A binder for peptidyl-tRNA hydrolase faced a problem of mixed chemistry. The site ran along a target helix rich in small and nonpolar residues, with charged and polar side chains close by. Covering such a surface means displacing water from both kinds of group, which is generally profitable for hydrocarbon and costly for anything polar left without a partner.

The target sequence: MLLEGQGGMAVSSYKAKQLIVMRRDLRMRKGKIAAQAGHACVEAVLMALVHEGRCGELCVDAGGRVYLDDPRKRHTALYDWFDAGVAKVCVYVDSEEELLDIANQGRERGFLVSLVRDAGLTEFHGEPTYTCLAFEPLRAEDIDPITGDLPLY

The starting design, a 65-residue minibinder: SRLSIRGVDLRLSPEEQERLEDFFARINANSDSMAAILRVAAGLQRYVLSALARGERPRFDFDAQ

Modelled complex:
Amino acid sequence: MLLEGQGGMAVSSYKAKQLIVMRRDLRMRKGKIAAQAGHACVEAVLMALVHEGRCGELCVDAGGRVYLDDPRKRHTALYDWFDAGVAKVCVYVDSEEELLDIANQGRERGFLVSLVRDAGLTEFHGEPTYTCLAFEPLRAEDIDPITGDLPLY
Amino acid sequence: SRLSIRGVDLRLSPEEQERLEDFFARINANSDSMAAILRVAAGLQRYVLSALARGERPRFDFDAQ
């Protein structure tokens, strides 16, 4: 788990990080939280790989580390994120309105967002429910204006 | 439209999503730490990306225990 907070210090050591925003108010069981966050963070990275045309650069080394094999080392946020250890930060909101507002702020700035909607088949009384989102990996300067004041989950 | 990498369709069907949620619920049943829960989510991301790096579709065929 990585620590970030305005109350302690601004940790800007990460060239890029992936933000995940969860709805704490839904009181999802821990297994569901992991599954929803996992879905969001996977989809957002896949969207970024497709968007940058870097799917063919995806490699895994003998130790199991996933990286982008780019001899020219084009330093986009996505590349730097893979190179620096794929840091993830999870924050929370307490309403659907807040979650959707965060998604809108990201999309208005041109950022890729995976917004997860659970069908409600086993929870939420059968009603489809937005549960979380993840951003593509972004530099702190780009994502902090959107999520930097949200509490860590 | 579909998200595809190396010819593999990467979007989870509703059934695959449900199986994934059931699997994580069983693995995390005794965890009280949010950090441990998020490590599992990070592990899924690494697993999926590793499979795609090898040109394989990630498998979500988790056994019932």

Each mutant was made from the parent, meaning the best design up to that point, and compared with it. All structures and binding outcomes here were computed predictions, and none was measured.

## Mutant 1: L49R

Leu49, on the binder's second helix, rested against the target's Val45, Val66 and Phe82. With arginine in its place, the design ranked far worse. No reliable pose emerged, but the likely cost was putting a charge among nonpolar side chains.

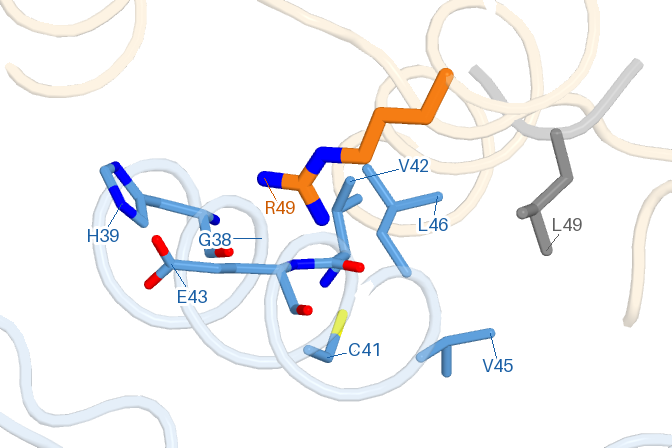
L49R overlaid on the parent's pose near target Val42, Val45 and Leu46, with the old side chain gray, the new one orange and target residues blue. The close-ups each come from a single predicted structure, whose polar contacts are dashed; the text goes by what most predictions agree on, which may be fewer bonds.

## Mutant 2: I37N and Q45M

Binder Ile37 touched the target's Lys30, Ile33 and Ala34. Binder Gln45 hydrogen-bonded to target Gln18, Lys88 and the Cys41 backbone, while also contacting Val42 and Trp81. The calculation disfavored the pair of mutations and left the binding geometry uncertain. Lost nonpolar contact at 37, lost hydrogen bonds at 45, or both could have been responsible.

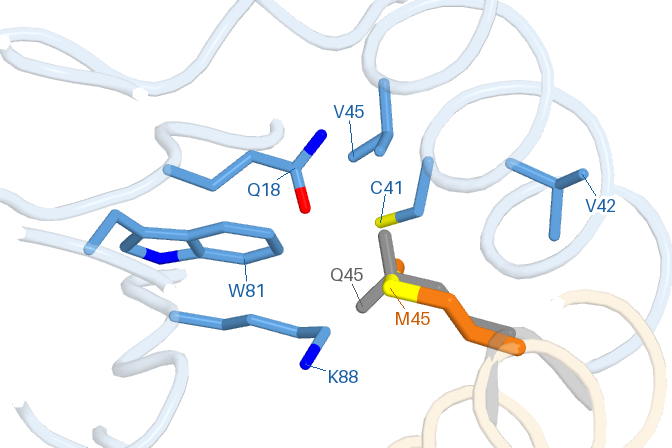
Q45M with target Gln18, Cys41, Trp81 and Lys88.

## Mutant 3: L49K

Lysine replaced the binder leucine that met target Val45, Val66 and Phe82. This was predicted to be severely damaging, and the binder could not be placed with confidence. As with arginine, a long hydrocarbon stem apparently could not make up for a charged tip in a greasy patch.

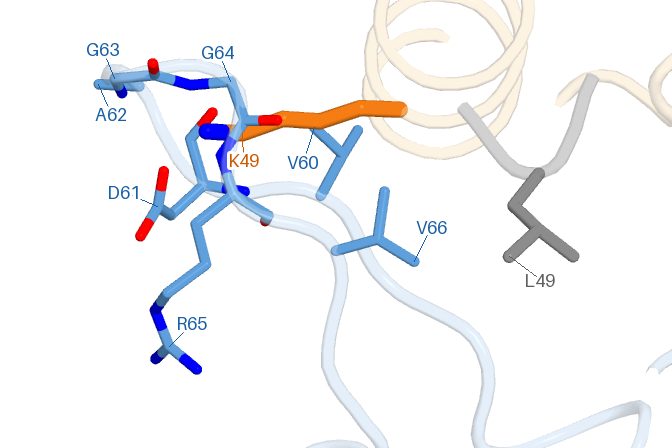
L49K overlaid on the parent's pose, beside the target stretch from Val60 to Val66.

## Mutant 4: E21R and V48L

Glu21, on the binder's first helix, formed a salt bridge with target Lys32, though it also lay near the target's like-charged Asp118. Binder Val48 contacted target Val42. The double mutant ranked worse, with no dependable structure. Reversing a charge beside the lysine was a plausible cause, but the larger leucine may also have contributed.

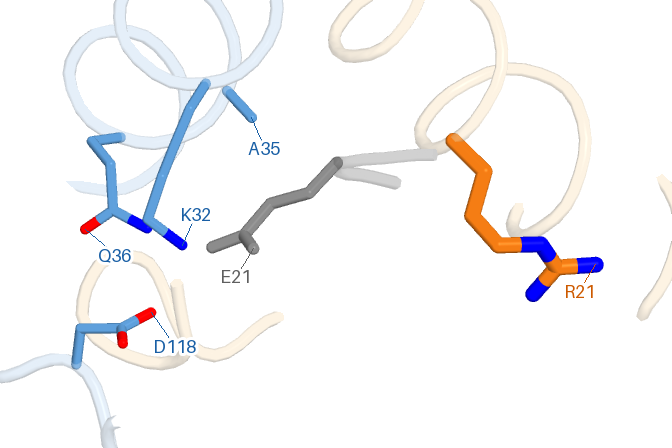
E21R overlaid on the parent's pose, with target Lys32, Ala35, Gln36 and Asp118.

## Mutant 5: A41Y

The binder's Ala41 faced Ala34 and Ala37 on the target helix. Tyrosine here was predicted to destabilize the complex greatly. The model settled on no clear arrangement, but an aromatic ring was probably too large for a spot where the helices approached so closely.

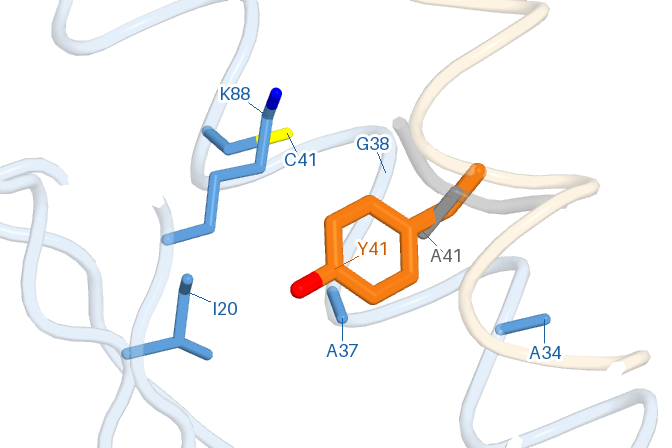
A41Y among target Ala34, Ala37, Gly38 and Cys41.

## Mutant 6: A53E

Near the end of the binder's second helix, Ala53 lay against the target strand carrying Leu58, Cys59 and Val60. Glutamate was disfavored by the calculation. Its contacts could not be assigned, though both its length and its need for water may have suited this largely nonpolar surface poorly.

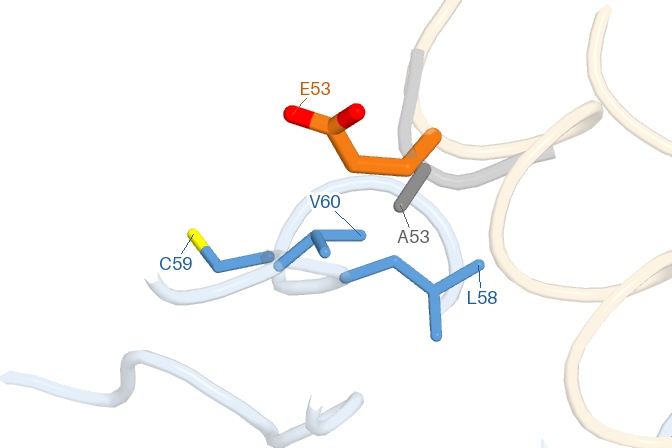
A53E beside target Leu58, Cys59 and Val60.

## Mutant 7: L10K and A41I

Leu10, in a binder loop, touched target Leu46, while binder Ala41 met target Ala34 and Ala37. Together the mutations ranked worse and gave no trustworthy pose. Lysine may have spoiled a nonpolar contact, or isoleucine may have crowded the helices; the two effects could not be separated.

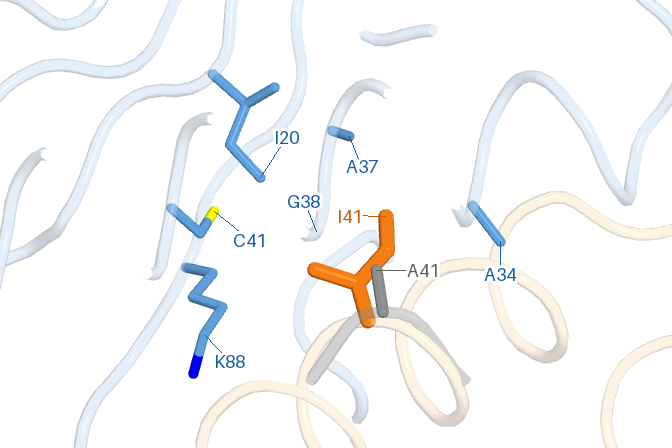
A41I with target Ile20, Ala34, Ala37 and Cys41.

## Mutant 8: Q45F

Phenylalanine took the place of the binder glutamine that hydrogen-bonded to target Gln18, Lys88 and the Cys41 backbone. The calculation strongly disfavored it. No secure model resulted, but a phenyl ring cannot reproduce those bonds, and its bulk probably added to the penalty.

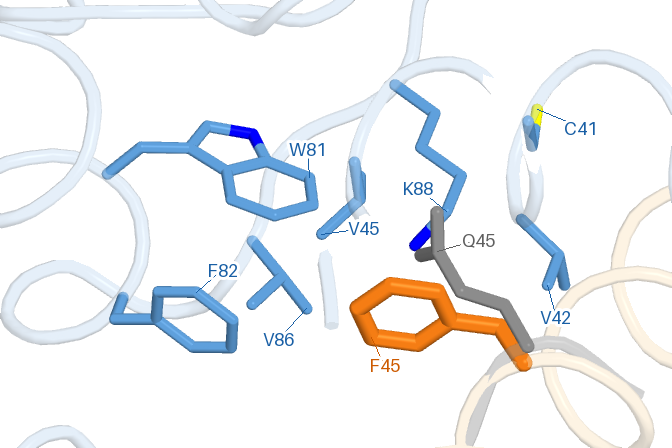
Q45F near target Cys41, Trp81, Phe82 and Lys88.

## Mutant 9: Q45L

The same hydrogen-bonding glutamine became leucine, which is nonpolar and similar in size. The mutation was predicted to be damaging, though less so than phenylalanine, and the pose was again unresolved. Methionine, phenylalanine and leucine all lack a side-chain amide, suggesting that filling this space was not enough without satisfying the target's polar groups.

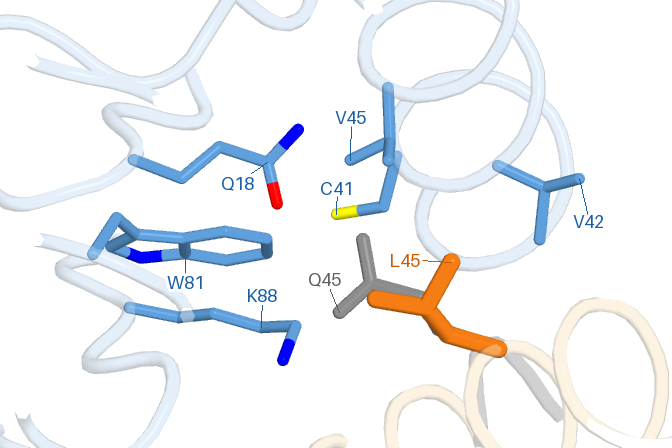
Q45L with target Gln18, Cys41, Val42 and Lys88.

## Mutant 10: A25D

Ala25, on the binder's first helix, only grazed target Gly31. The aspartate mutant ranked better than the starting design and became the parent.

Asp25 lay against target Arg29, formed a salt bridge with it and hydrogen-bonded to the Gly31 backbone. The binder's Glu21 and Asp22 also paired with that arginine, and its Pro14 reached target Leu121. The gain probably came from organizing a cluster of acids around a positive charge the binder had left unused.

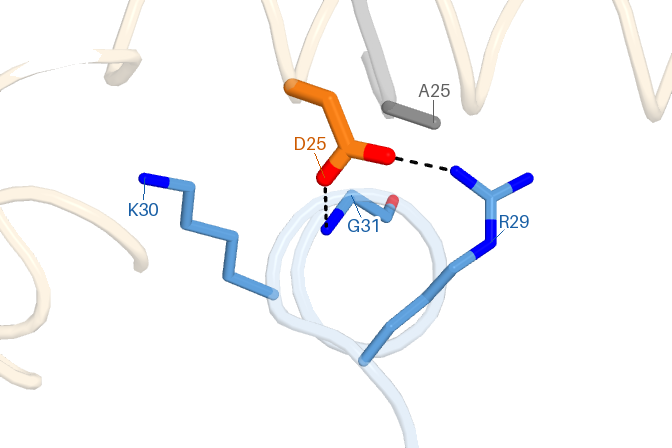
A25D beside target Arg29, Lys30 and Gly31.

## Mutant 11: A42D

Binder Ala42 sat against target Lys88. Aspartate was predicted to stabilize the complex, so it was carried forward with A25D. The new carboxylate made a salt bridge to the lysine, offering a countercharge that a methyl group could not. This apparently outweighed losses elsewhere, including the bridge from binder Asp32 to target Lys30.

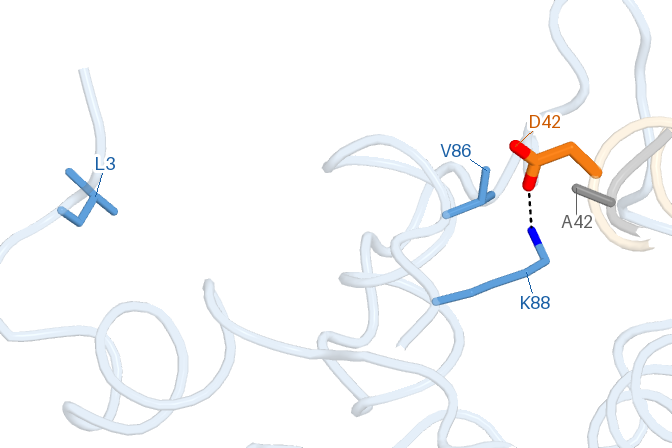
A42D with the target's Leu3, Val86 and Lys88.

## Mutant 12: N28L and A41V

In this parent, binder Asn28 made a backbone hydrogen bond to target Lys30, and binder Ala41 touched target Cys41 and Lys88. The calculation favored the combination, and both mutations joined the parent.

Leu28 kept the backbone bond and added packing against Lys30. Val41 retained the alanine's partners while reaching target Ala34, Ala37 and Gly38. Valine may have filled a space too tight for much larger residues, but neither mutation was tested alone, so the credit could not be divided.

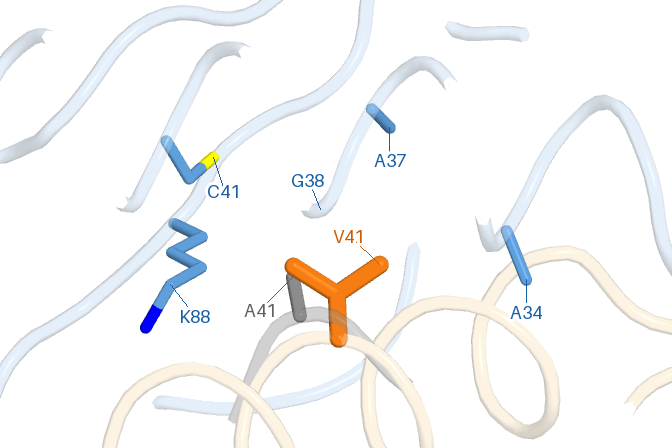
A41V among target Ala34, Ala37, Gly38, Cys41 and Lys88.

## Mutant 13: E21H

Binder Glu21 now bridged to both Arg29 and Lys32 of the target, with the target's acidic Asp118 and Glu123 nearby. Histidine ranked worse. It still touched both basic residues but formed neither salt bridge, and binder Asp25 lost some packing. Although binder Glu18 picked up a bridge to Arg29, the attraction at position 21 seemed worth more than relief from the neighboring acids.

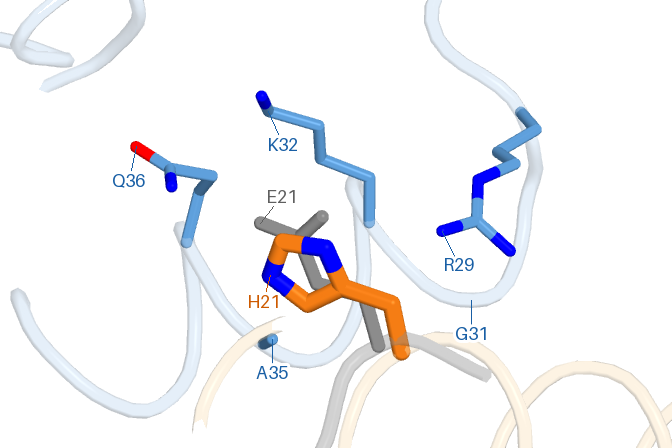
E21H near target Arg29, Gly31 and Lys32.

## Mutant 14: V41Q

Binder Val41 sat among target Ala34, Ala37, Gly38, Cys41 and Lys88. Changing it to glutamine was predicted to destabilize the complex. Only the Ala34 and Lys88 contacts survived, and binder Gln45 lost its hydrogen bonds to target Gln18 and the Cys41 backbone. A longer, polar side chain seemingly fitted poorly and disturbed its neighbor one helical turn away.

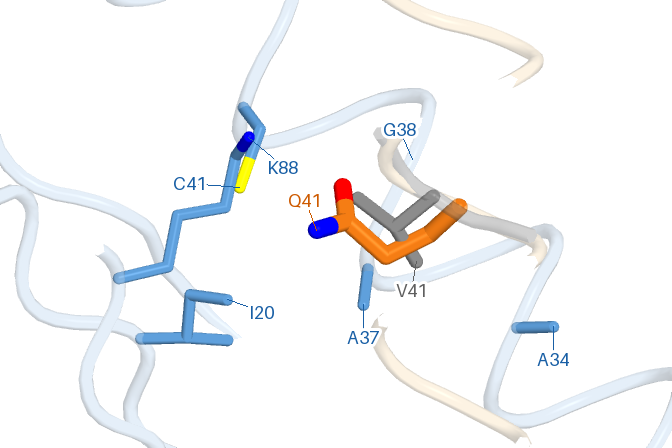
V41Q with target Ala34, Ala37, Cys41 and Lys88.

## Mutant 15: A29E

Ala29, in the loop between the binder's helices, made only glancing contact with target Lys30. Glutamate left the ranking essentially unchanged and was not kept. It made a backbone hydrogen bond to Lys30 but no salt bridge, which suggested that merely placing an acid near a lysine was not enough.

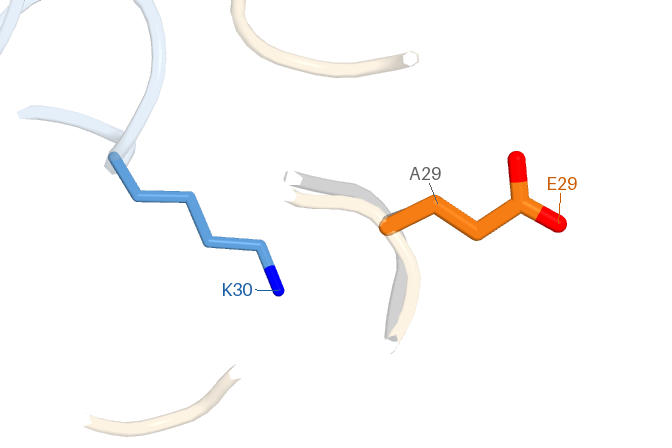
A29E beside target Lys30.

## Mutant 16: F24S and L52V

Binder Phe24 covered target Gly31, Ala34 and Ala35, and binder Leu52 touched target Leu58. This pair was disfavored by the calculation. Ser24 reached only Gly31, whereas Val52 still met Leu58. Uncovering the two alanines was the likelier cost, although a contribution from L52V could not be excluded.

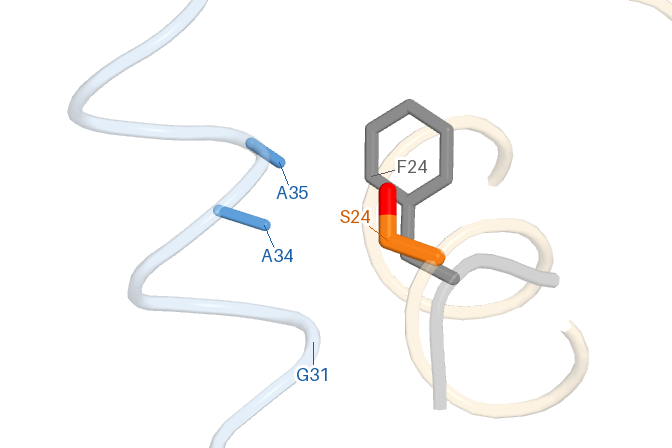
F24S with target Gly31, Ala34 and Ala35.

## Mutant 17: F24L

Leucine alone replaced the binder's ring over target Gly31, Ala34 and Ala35. It was predicted to be tolerated, ranking about level with the parent, which stayed as it was. Leu24 touched the same residues, implying that nonpolar coverage mattered more here than aromaticity.

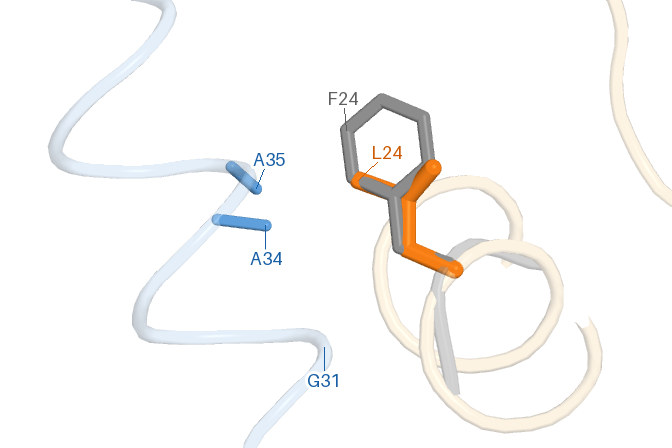
F24L with target Gly31, Ala34 and Ala35.

## Mutant 18: I5R and V48I

Ile5, in the binder's N-terminal loop, contacted target Leu46 and Val50, while binder Val48 met target Val42. The mutant ranked about the same, and neither change was adopted. Arg5 found no consistent partner, and Ile48 stayed on Val42. The binder's Leu3 and Leu10 gained contact with target Leu46, perhaps compensating for the missing isoleucine.

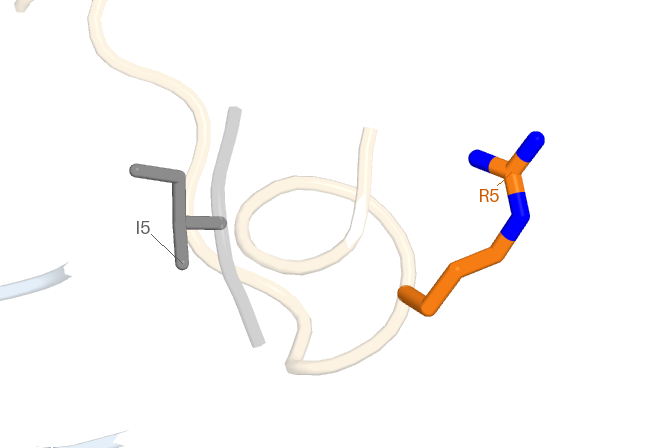
I5R with the parent binder overlaid on the mutant's pose and no target residue near enough to draw.

## What the predictions favored

The best design overall was mutant 12, which carried A25D, N28L, A41V and A42D. It ranked far better than the start, and its interface was modelled with confidence.

Its sequence: SRLSIRGVDLRLSPEEQERLEDFFDRILANSDSMAAILRVVDGLQRYVLSALARGERPRFDFDAQ

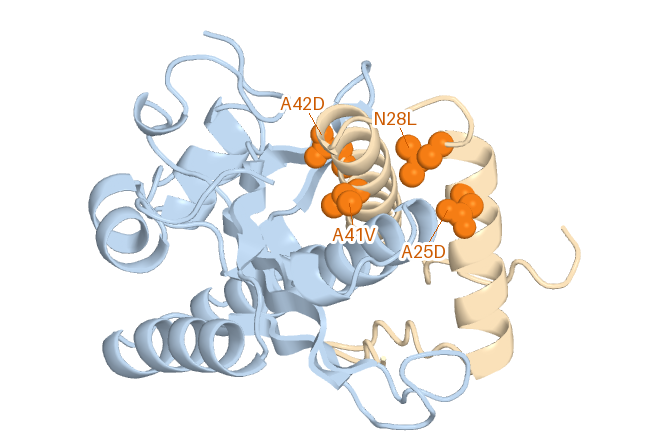
The final complex, with the target pale blue, the binder pale orange and the side chains changed from the start as orange spheres.

The predictions favored a mostly nonpolar second helix with precisely placed polar groups. On the binder, that meant a compact residue such as valine at 41, leucine at 49 and alanine at 53. Among them, Gln45 supplied hydrogen bonds to target Gln18, Cys41 and Lys88, and binder Asp42 gave that lysine a countercharge.

On the first helix, the calculation preferred acids at 21 and 25, facing the target's Arg29 and Lys32, and either phenylalanine or leucine at 24. Leucine at 28 was favored in company with Val41. Binder loop positions 5 and 29 appeared more forgiving.

The changes to avoid, by these predictions, were a positive charge at 49, glutamate at 53, a bulky or long polar residue at 41, a nonpolar replacement for Gln45, loss of the acid at 21 and, probably, a small polar residue at 24. Added charge was favored only where it formed a salt bridge with the target.